# Editing a helical minibinder against single-stranded DNA-binding protein

The starting design is an 88-residue helical minibinder that lays its first two helices across the strands of its target, single-stranded DNA-binding protein. All structures and outcomes here are computational predictions, not measurements.

Target sequence: MFNKVILIGRLGQNAEAKTAQNNKEYVVLNIATQESWKNDKGEYETRTEWHRVFAWRNLSKFAKTLQKGQLITLEGTLRYREVEDEVEGTTFKHRIAEVHADSMKRLSKIEAADDPSDGAGDE

Starting design: GEEDEELEREFRAWNAYSRLSRIIDLFAYAVRENGLDDEEQRRQFRRIARRLLKRAKRYLRRAPDEFYRRRYRRLIRALRRLLRRLNQ

In silico complex, binder last:
Amino acid sequence: MFNKVILIGRLGQNAEAKTAQNNKEYVVLNIATQESWKNDKGEYETRTEWHRVFAWRNLSKFAKTLQKGQLITLEGTLRYREVEDEVEGTTFKHRIAEVHADSMKRLSKIEAADDPSDGAGDE
Amino acid sequence: GEEDEELEREFRAWNAYSRLSRIIDLFAYAVRENGLDDEEQRRQFRRIARRLLKRAKRYLRRAPDEFYRRRYRRLIRALRRLLRRLNQ
Repeated sequence: MFNKVILIGRLGQNAEAKTAQNNKEYVVLNIATQESWKNDKGEYETRTEWHRVFAWRNLSKFAKTLQKGQLITLEGTLRYREVEDEVEGTTFKHRIAEVHADSMKRLSKIEAADDPSDGAGDE
Repeated sequence: GEEDEELEREFRAWNAYSRLSRIIDLFAYAVRENGLDDEEQRRQFRRIARRLLKRAKRYLRRAPDEFYRRRYRRLIRALRRLLRRLNQ
């Protein structure tokens, strides 16, 4: 059996540090991924998907430093969690998809490729 | 930067709409499944419909563009249809 999610995307908000019922810290990230394609009229369409990502234990220490707009790559496990909403005393329950991160890295911002660039890092 | 702030605005708009849309879909399903035979249940459903309608109208006023305004208007129409059925 196998369950793996790989995402490369940007944070929509600063990382949110939270505390679970067992007093363990975790971090919530909201990651945008985008796909663009040309439609039948020759116009570009873009779709943004939002992914809720959780980082636990040692990974949360890194994750809580992440800020909105930053580009990251991560690997994790797809899981589902029950969420409740209450309206006038009635509870509505549904399941949402989540990604529990196993690893992640901060990436450099990718610049537009309009101009050739000889940019190189010094060592 | 401005791009980062725009991305945050996009997230907030999507989050607000998706949550409200999800609740309304679940509510519509609950109304369909319960058959409307119990007057106390109908009264409770009417309270929920009115609360959700008030929220959807507020979100429509705050919508960031025509894309979301169209979507909130669709939610409002759905709630009005449910409320009409609940009043019969």

Target residues are always labelled as such; all others belong to the binder. Early in helix 1, D4 and E8 meet target K68, while L7, E10, F11 and W14 gather around target W50. Further along, R19, R22, I23, L26 and F27 face target D85, F92 and H94. Helix 2 adds Q44, I48, R51 and L52 around target V87, E88 and T90.

Each variant is made from, and compared with, the best design so far, called the baseline.

## R12H and F27K

In helix 1, R12 grazes target Q13 and F27 rests against target F92. Predicted binding after these edits is much weaker. No reliable pose emerges. Placing a charged lysine beside an aromatic ring may be costly, though its effect cannot be separated from that of R12H.

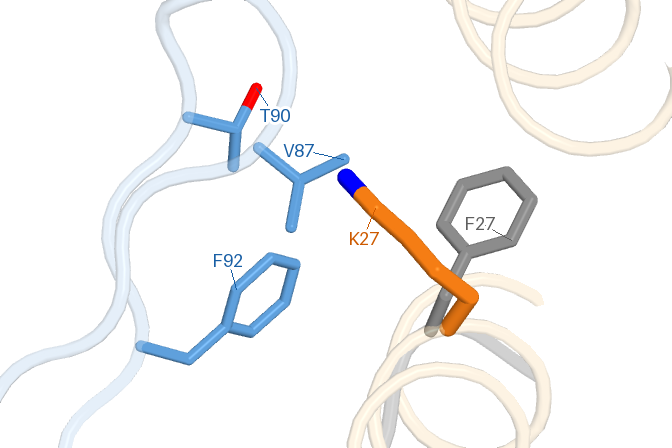
F27K near target V87, T90 and F92, with the old side chain gray, the new one orange and target residues blue. Dashes in these pictures mark polar contacts in a single prediction; the text follows the consensus of the predictions, so the two can differ.

## E5D and I48V

E5 in helix 1 only brushes target K68, while I48 in helix 2 contacts target V87, T90 and F92. The binder with both edits is a stronger predicted hit than the baseline. D5 forms a salt bridge with target K68, and V48 gives up target T90 but keeps its hydrophobic partners. The new charge pair, the smaller side chain or both may help. Both edits carry forward.

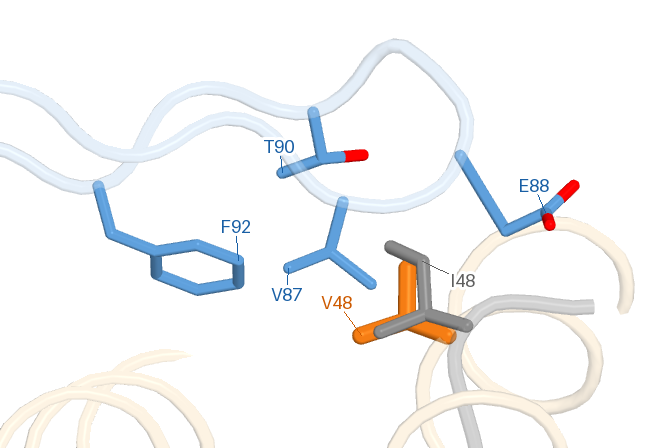
I48V near target V87, E88, T90 and F92.

## E10D and F11L

E10 hydrogen-bonds to target T48 and leans on target W50; F11 covers target Q13, N30 and W50. The pair is predicted to be strongly unfavorable for binding. The shorter D10 now hydrogen-bonds to target W50, while L11 keeps the old partners and adds target G12. These contacts do not explain so large a decline.

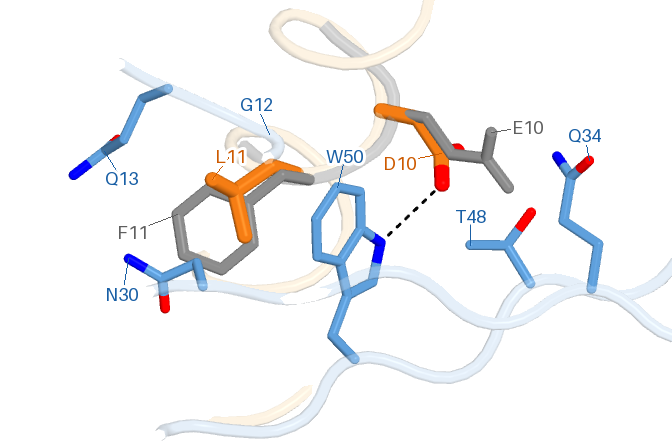
F11L and E10D near target G12, Q13, N30, T48 and W50.

## R22N and L52Y

R22 hydrogen-bonds to and lies against target H94, and L52 in helix 2 touches target V87. Per the model, binding moves sharply downward from the baseline. The binder's placement becomes uncertain. Asparagine may be too short to reach the histidine, or tyrosine too bulky beside the valine.

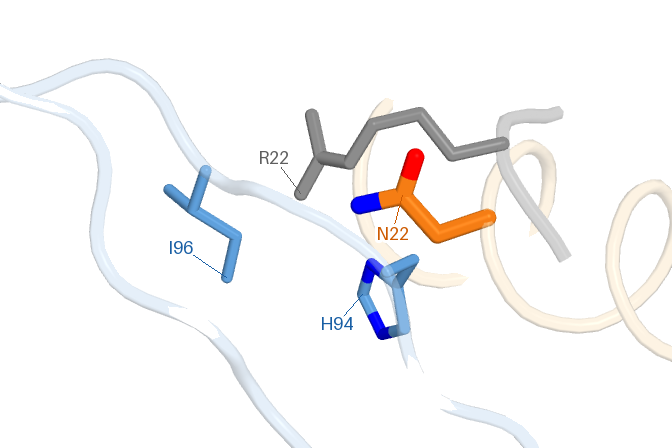
R22N near target H94 and I96.

## L26V and L52V

L26 sits against target F92 and H94, and L52 against target V87. Modelled binding after shortening both is weaker. V26 keeps only target H94, and V52 makes only glancing contact. Q44 loses its hydrogen bonds, although new contacts appear, including a salt bridge from R55 to target E88. The valines probably leave this hydrophobic patch underfilled.

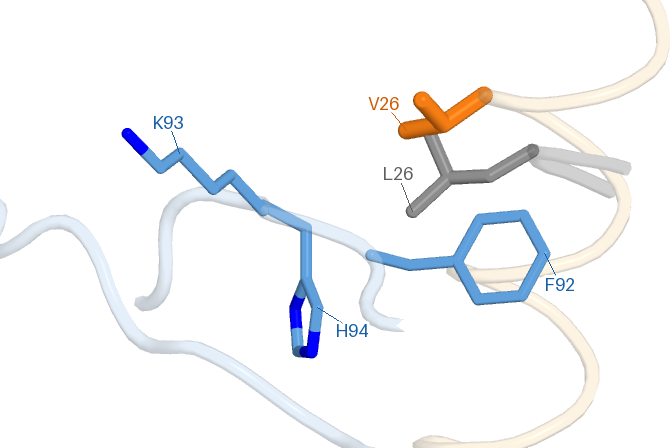
L26V near target F92, K93 and H94.

## E8D, I23N, L26I and R51N

E8 forms a salt bridge with target K68, as R51 does with target E88. I23 touches target D85 and F92, and L26 touches target F92 and H94. This variant is a far weaker computed hit than the baseline. It has no dependable pose. A polar asparagine beside target F92 is one plausible cause among several.

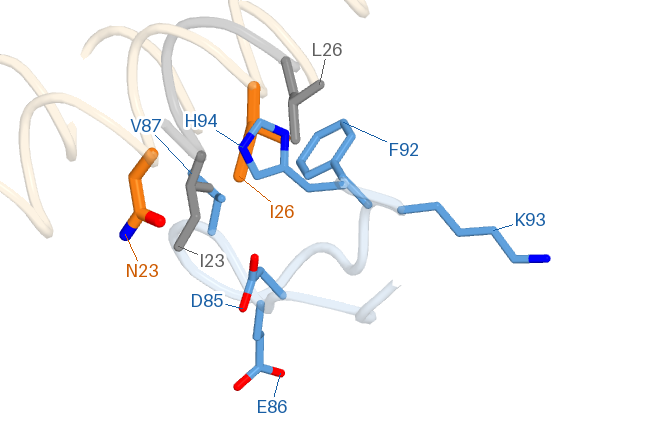
L26I and I23N near target D85, V87, F92 and H94.

## E10D, F11L, R12I and R51A

E10 contacts target T48 and W50, F11 spans target Q13, N30 and W50, R12 grazes target Q13, and R51 pairs with target E88. Together the edits are predicted to be favorable for binding, and all four carry forward.

D10 again hydrogen-bonds to target W50, and L11 again adds target G12. I12 has no lasting contact, and A51 touches target E88 without a salt bridge. Because E10D and F11L fare badly by themselves on the same baseline, the reversal traces to R12I, R51A or both. Removing positive charge from an arginine-rich binder may help, but the contacts offer no clear reason.

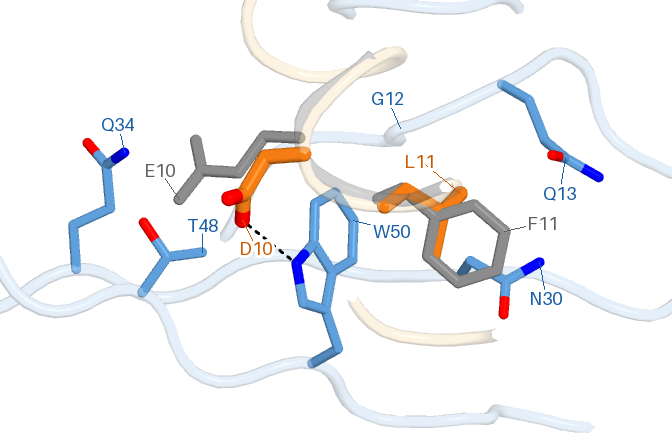
F11L and E10D beside target G12, Q13, N30, T48 and W50.

## L7F, R22E, I23R and F27I

Along helix 1, L7 touches target R10, A32 and W50, and R22 hydrogen-bonds to target H94. I23 and F27 share target F92, with I23 also meeting target D85. Per the model, binding falls far below the baseline. No convincing pose remains. Crowding at position 7, charge reversal at 22 and disturbed hydrophobic packing could each contribute.

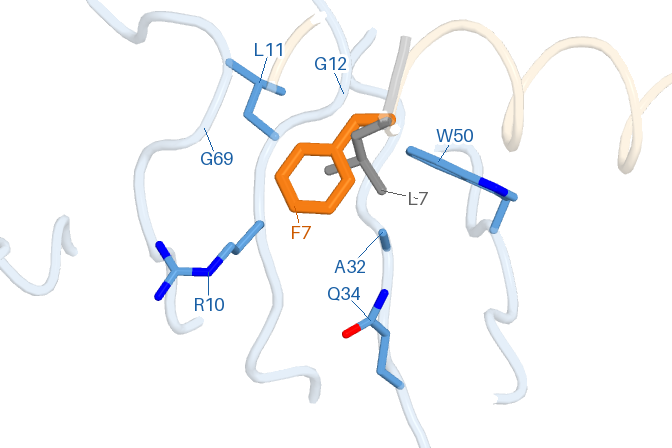
L7F near target R10, A32 and W50.

## D4S, E8N, D10W and L11H

D4 and E8 meet target K68, D10 hydrogen-bonds to target W50, and L11 covers target G12, Q13, N30 and W50. Expected binding after these edits is much weaker. S4 still touches the lysine, but neutral N8 loses the salt bridge. W10 merely skims target W50, and H11 leaves target G12 and Q13. Lost polar bonds and looser packing probably add up.

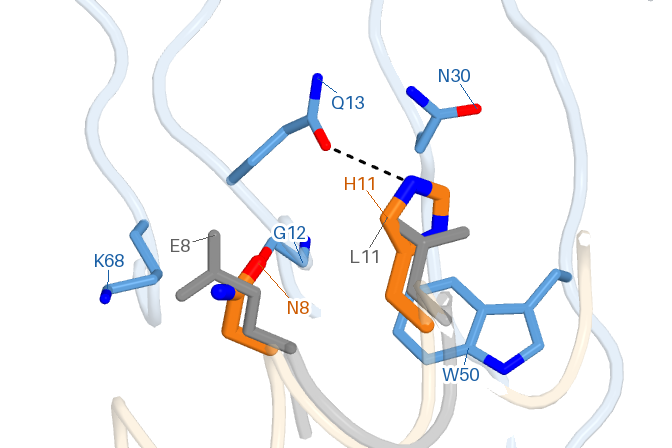
L11H and E8N near target G12, Q13, N30, W50 and K68.

## R22Y, L26F, V48R and A51Y

R22 and L26 contact target H94, L26 and V48 contact target F92, and A51 touches target E88. The edited binder is a far weaker predicted hit than the baseline. It cannot be placed with confidence. The added rings may crowd the site, and R48 brings charge to a hydrophobic patch.

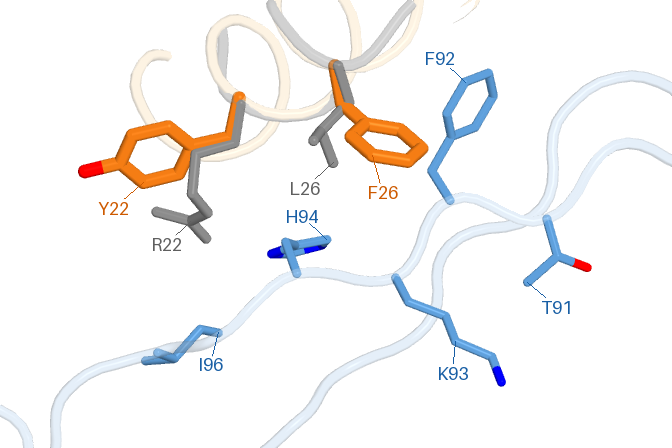
R22Y and L26F, laid onto the earlier design's pose, near target F92, H94 and I96.

## L26I and Y68W

L26 lies against target F92 and H94, while Y68 in helix 3 has no persistent target contact. The pair is computed to be favorable for binding, and both edits join the baseline. I26 keeps the same partners, and W68 also lacks a steady one, so the contacts leave the gain unexplained. Isoleucine may fit more closely, or tryptophan may support the binder's fold.

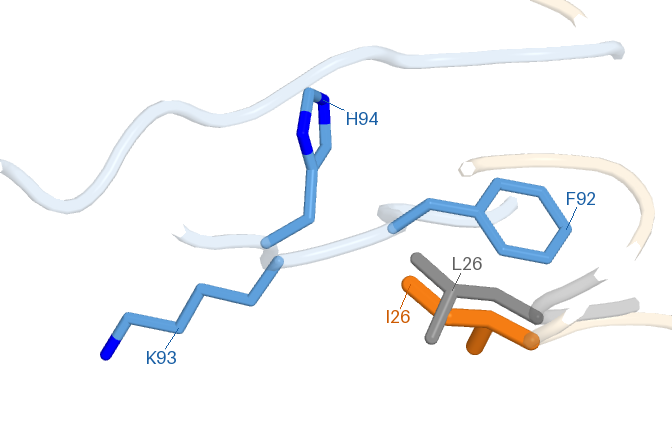
L26I near target F92, K93 and H94.

## D4Y, V48L, A51H and F67E

D4 touches target K68, V48 target V87 and F92, and A51 target E88; F67 in helix 3 grazes target R47. Per the model, binding moves steeply downward. Yet Y4 gains a hydrogen bond to target R10, H51 gains one to target E88, and L48 keeps its partners. E67 has no stable contact, and L52 leaves target V87. Larger side chains may displace helix 2, but the contacts hardly account for the size of the drop.

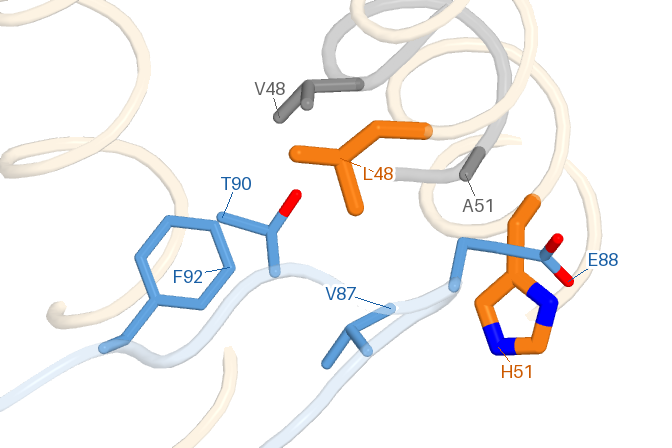
V48L and A51H near target V87, E88, T90 and F92.

## E8W, I26Y, Q44Y and L52W

E8 pairs with target K68, I26 meets target F92 and H94, and L52 meets target V87. Q44 hydrogen-bonds to target T90 and the backbone of target E88. Predicted binding after these edits is much weaker. The pose is unresolved. Large aromatic rings probably fit poorly here, and tryptophan cannot replace a salt bridge.

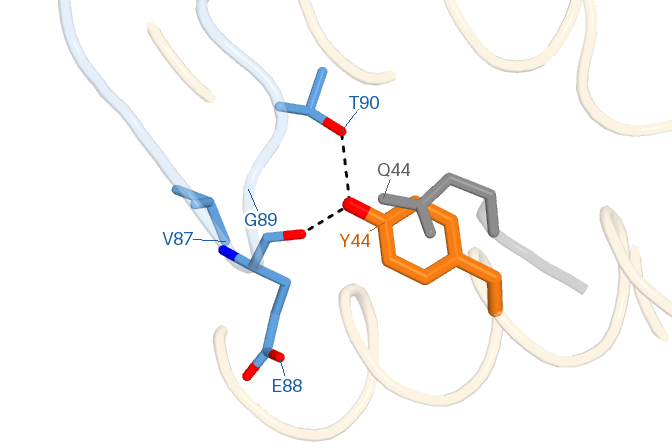
Q44Y near target V87, E88, G89 and T90.

## Q44E and A51Y

Q44 hydrogen-bonds to target T90 and the backbone of target E88, a loop residue that A51 also touches. This variant is a far weaker modelled hit than the baseline. E44 keeps only the bond to target T90, probably because glutamate lacks the amide hydrogen that glutamine can donate to a backbone carbonyl. Y51 reaches target V87 while V48 loses it, suggesting that crowding also matters.

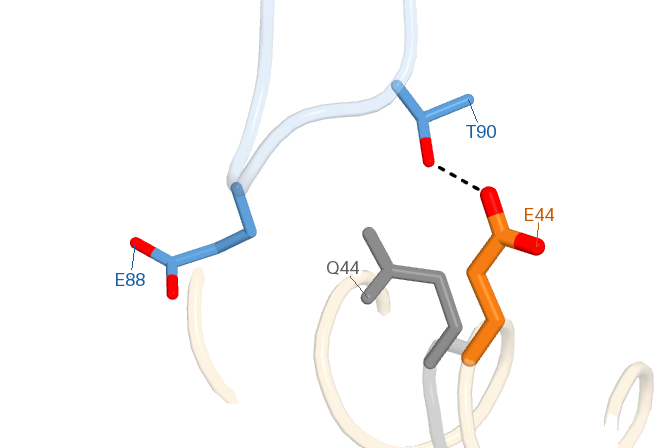
Q44E near target E88 and T90.

## D4N, D5E, R47K and V48A

D4 touches target K68, and D5 forms a salt bridge with it. Binder R47 rests on target E88, and V48 on target V87 and F92. The set is predicted to be unfavorable for binding. N4, E5 and K47 preserve their contacts, but A48 loses target F92 and I26 loses target H94. Alanine may be too small, despite new packing by R22 and F45.

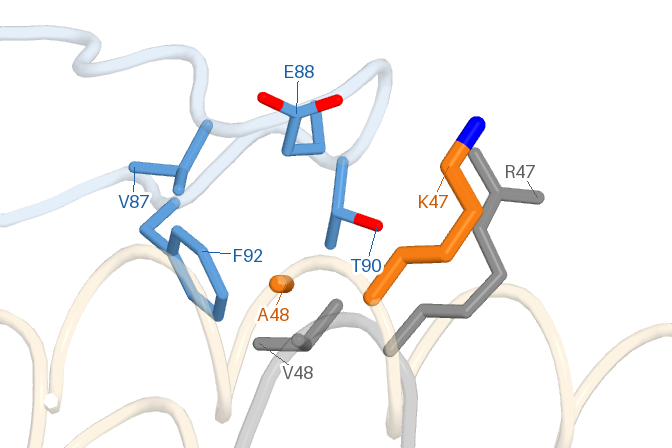
V48A and R47K near target V87, E88, T90 and F92.

## V48T and W68I

V48 contacts target V87 and F92, while W68 has no regular target partner. Per the model, binding drops well below the baseline, a large loss. The contacts are unchanged and do not explain it. Threonine resembles valine in shape, but its hydroxyl may be costly to bury; removing tryptophan may also unsettle the fold.

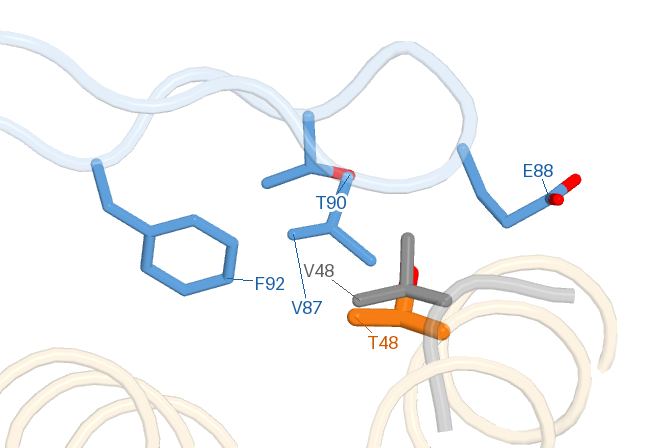
V48T near target V87, E88, T90 and F92.

## E8D and D10Q

E8 touches target Q13 and pairs with target K68, while D10 hydrogen-bonds to target W50. Computed binding after these edits is much weaker. D8 keeps the salt bridge but leaves target Q13, and Q10 loses the hydrogen bond. D5 also loses its salt bridge and L7 leaves target A32, suggesting that this end of helix 1 shifts.

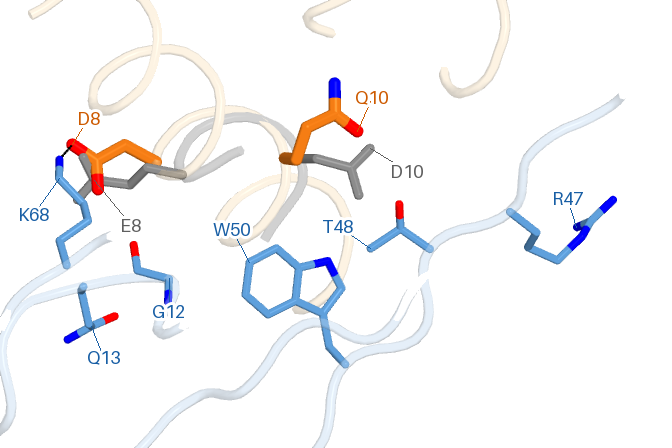
E8D and D10Q near target Q13, T48, W50 and K68.

## L11N and I23A

Binder L11 covers target G12, Q13, N30 and W50, and I23 meets target D85 and F92. The binder with both edits is a far weaker predicted hit than the baseline. No trustworthy pose results. Removing hydrophobic surface near both target W50 and F92 is a likely cause.

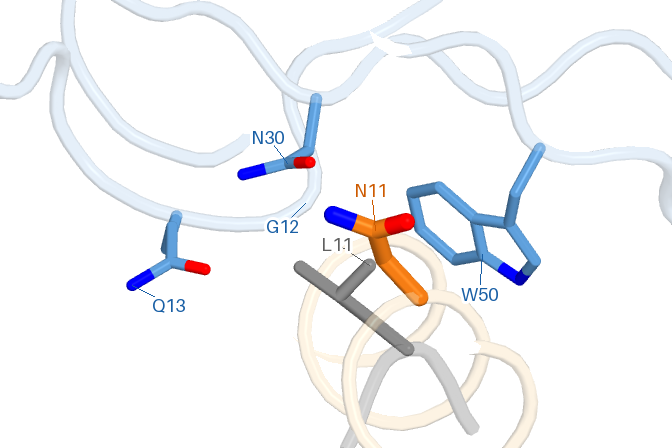
L11N, laid onto the earlier design's pose, near target G12, Q13, N30 and W50.

## D5S and E8D

D5 and E8 both form salt bridges with target K68. The pair of edits is predicted to be strongly unfavorable for binding. S5 has no lasting contact, D8 keeps its salt bridge but loses its packing, and L7 again leaves target A32. The acid at position 5, glutamate's reach at position 8 or both probably help seat the helix.

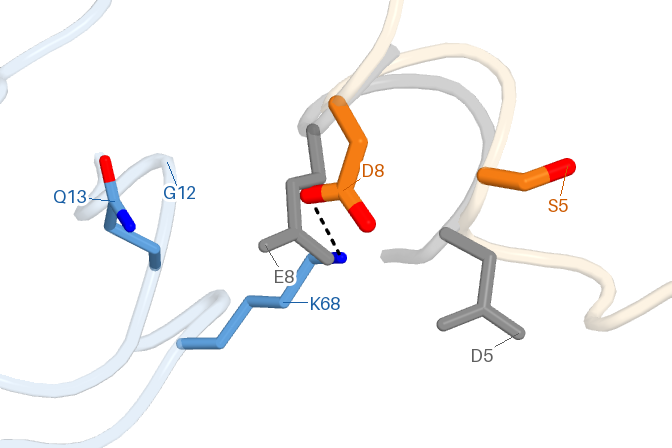
E8D and D5S near target G12, Q13 and K68.

## The final design

The overall best is the baseline established by L26I and Y68W: GEEDDELERDLIAWNAYSRLSRIIDIFAYAVRENGLDDEEQRRQFRRVARALLKRAKRYLRRAPDEFWRRRYRRLIRALRRLLRRLNQ

It carries E5D, E10D, F11L, R12I, L26I, I48V, R51A and Y68W. Its predicted binding is far stronger than the starting design's, and its interface is modelled with confidence.

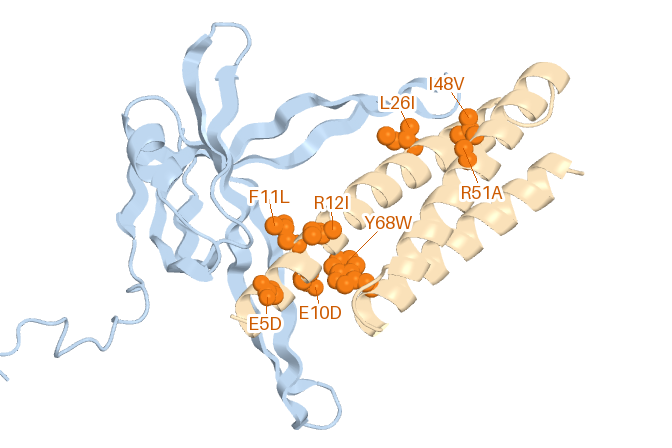
The final complex, with the target pale blue, the binder pale orange and side chains that differ from the start as orange spheres.

## What this target wants from a binder

Edits always come in groups here, so preferences at single positions are inferences. Near target K68, the predictions favor acids, particularly D5 and the longer E8. Around target W50, they favor hydrophobic L7, L11 and W14 with a hydrogen-bond acceptor at position 10, although D10 and L11 come out ahead only alongside R12I and R51A.

Around target V87 and F92, they favor closely fitting hydrophobic side chains: I23, I26, F27, V48 and L52, with a small alanine at 51. Polar contacts complete the interface: N15 with target R52, R19 with target D85, R22 with target H94, and the Q44 amide with target E88 and T90.

The predictions disfavor variants that put polar or charged groups into the hydrophobic patches, shorten E8, trim the packing residues too far, or add bulky rings at 26, 51 or 52. Extra contacts alone do not ensure stronger predicted binding.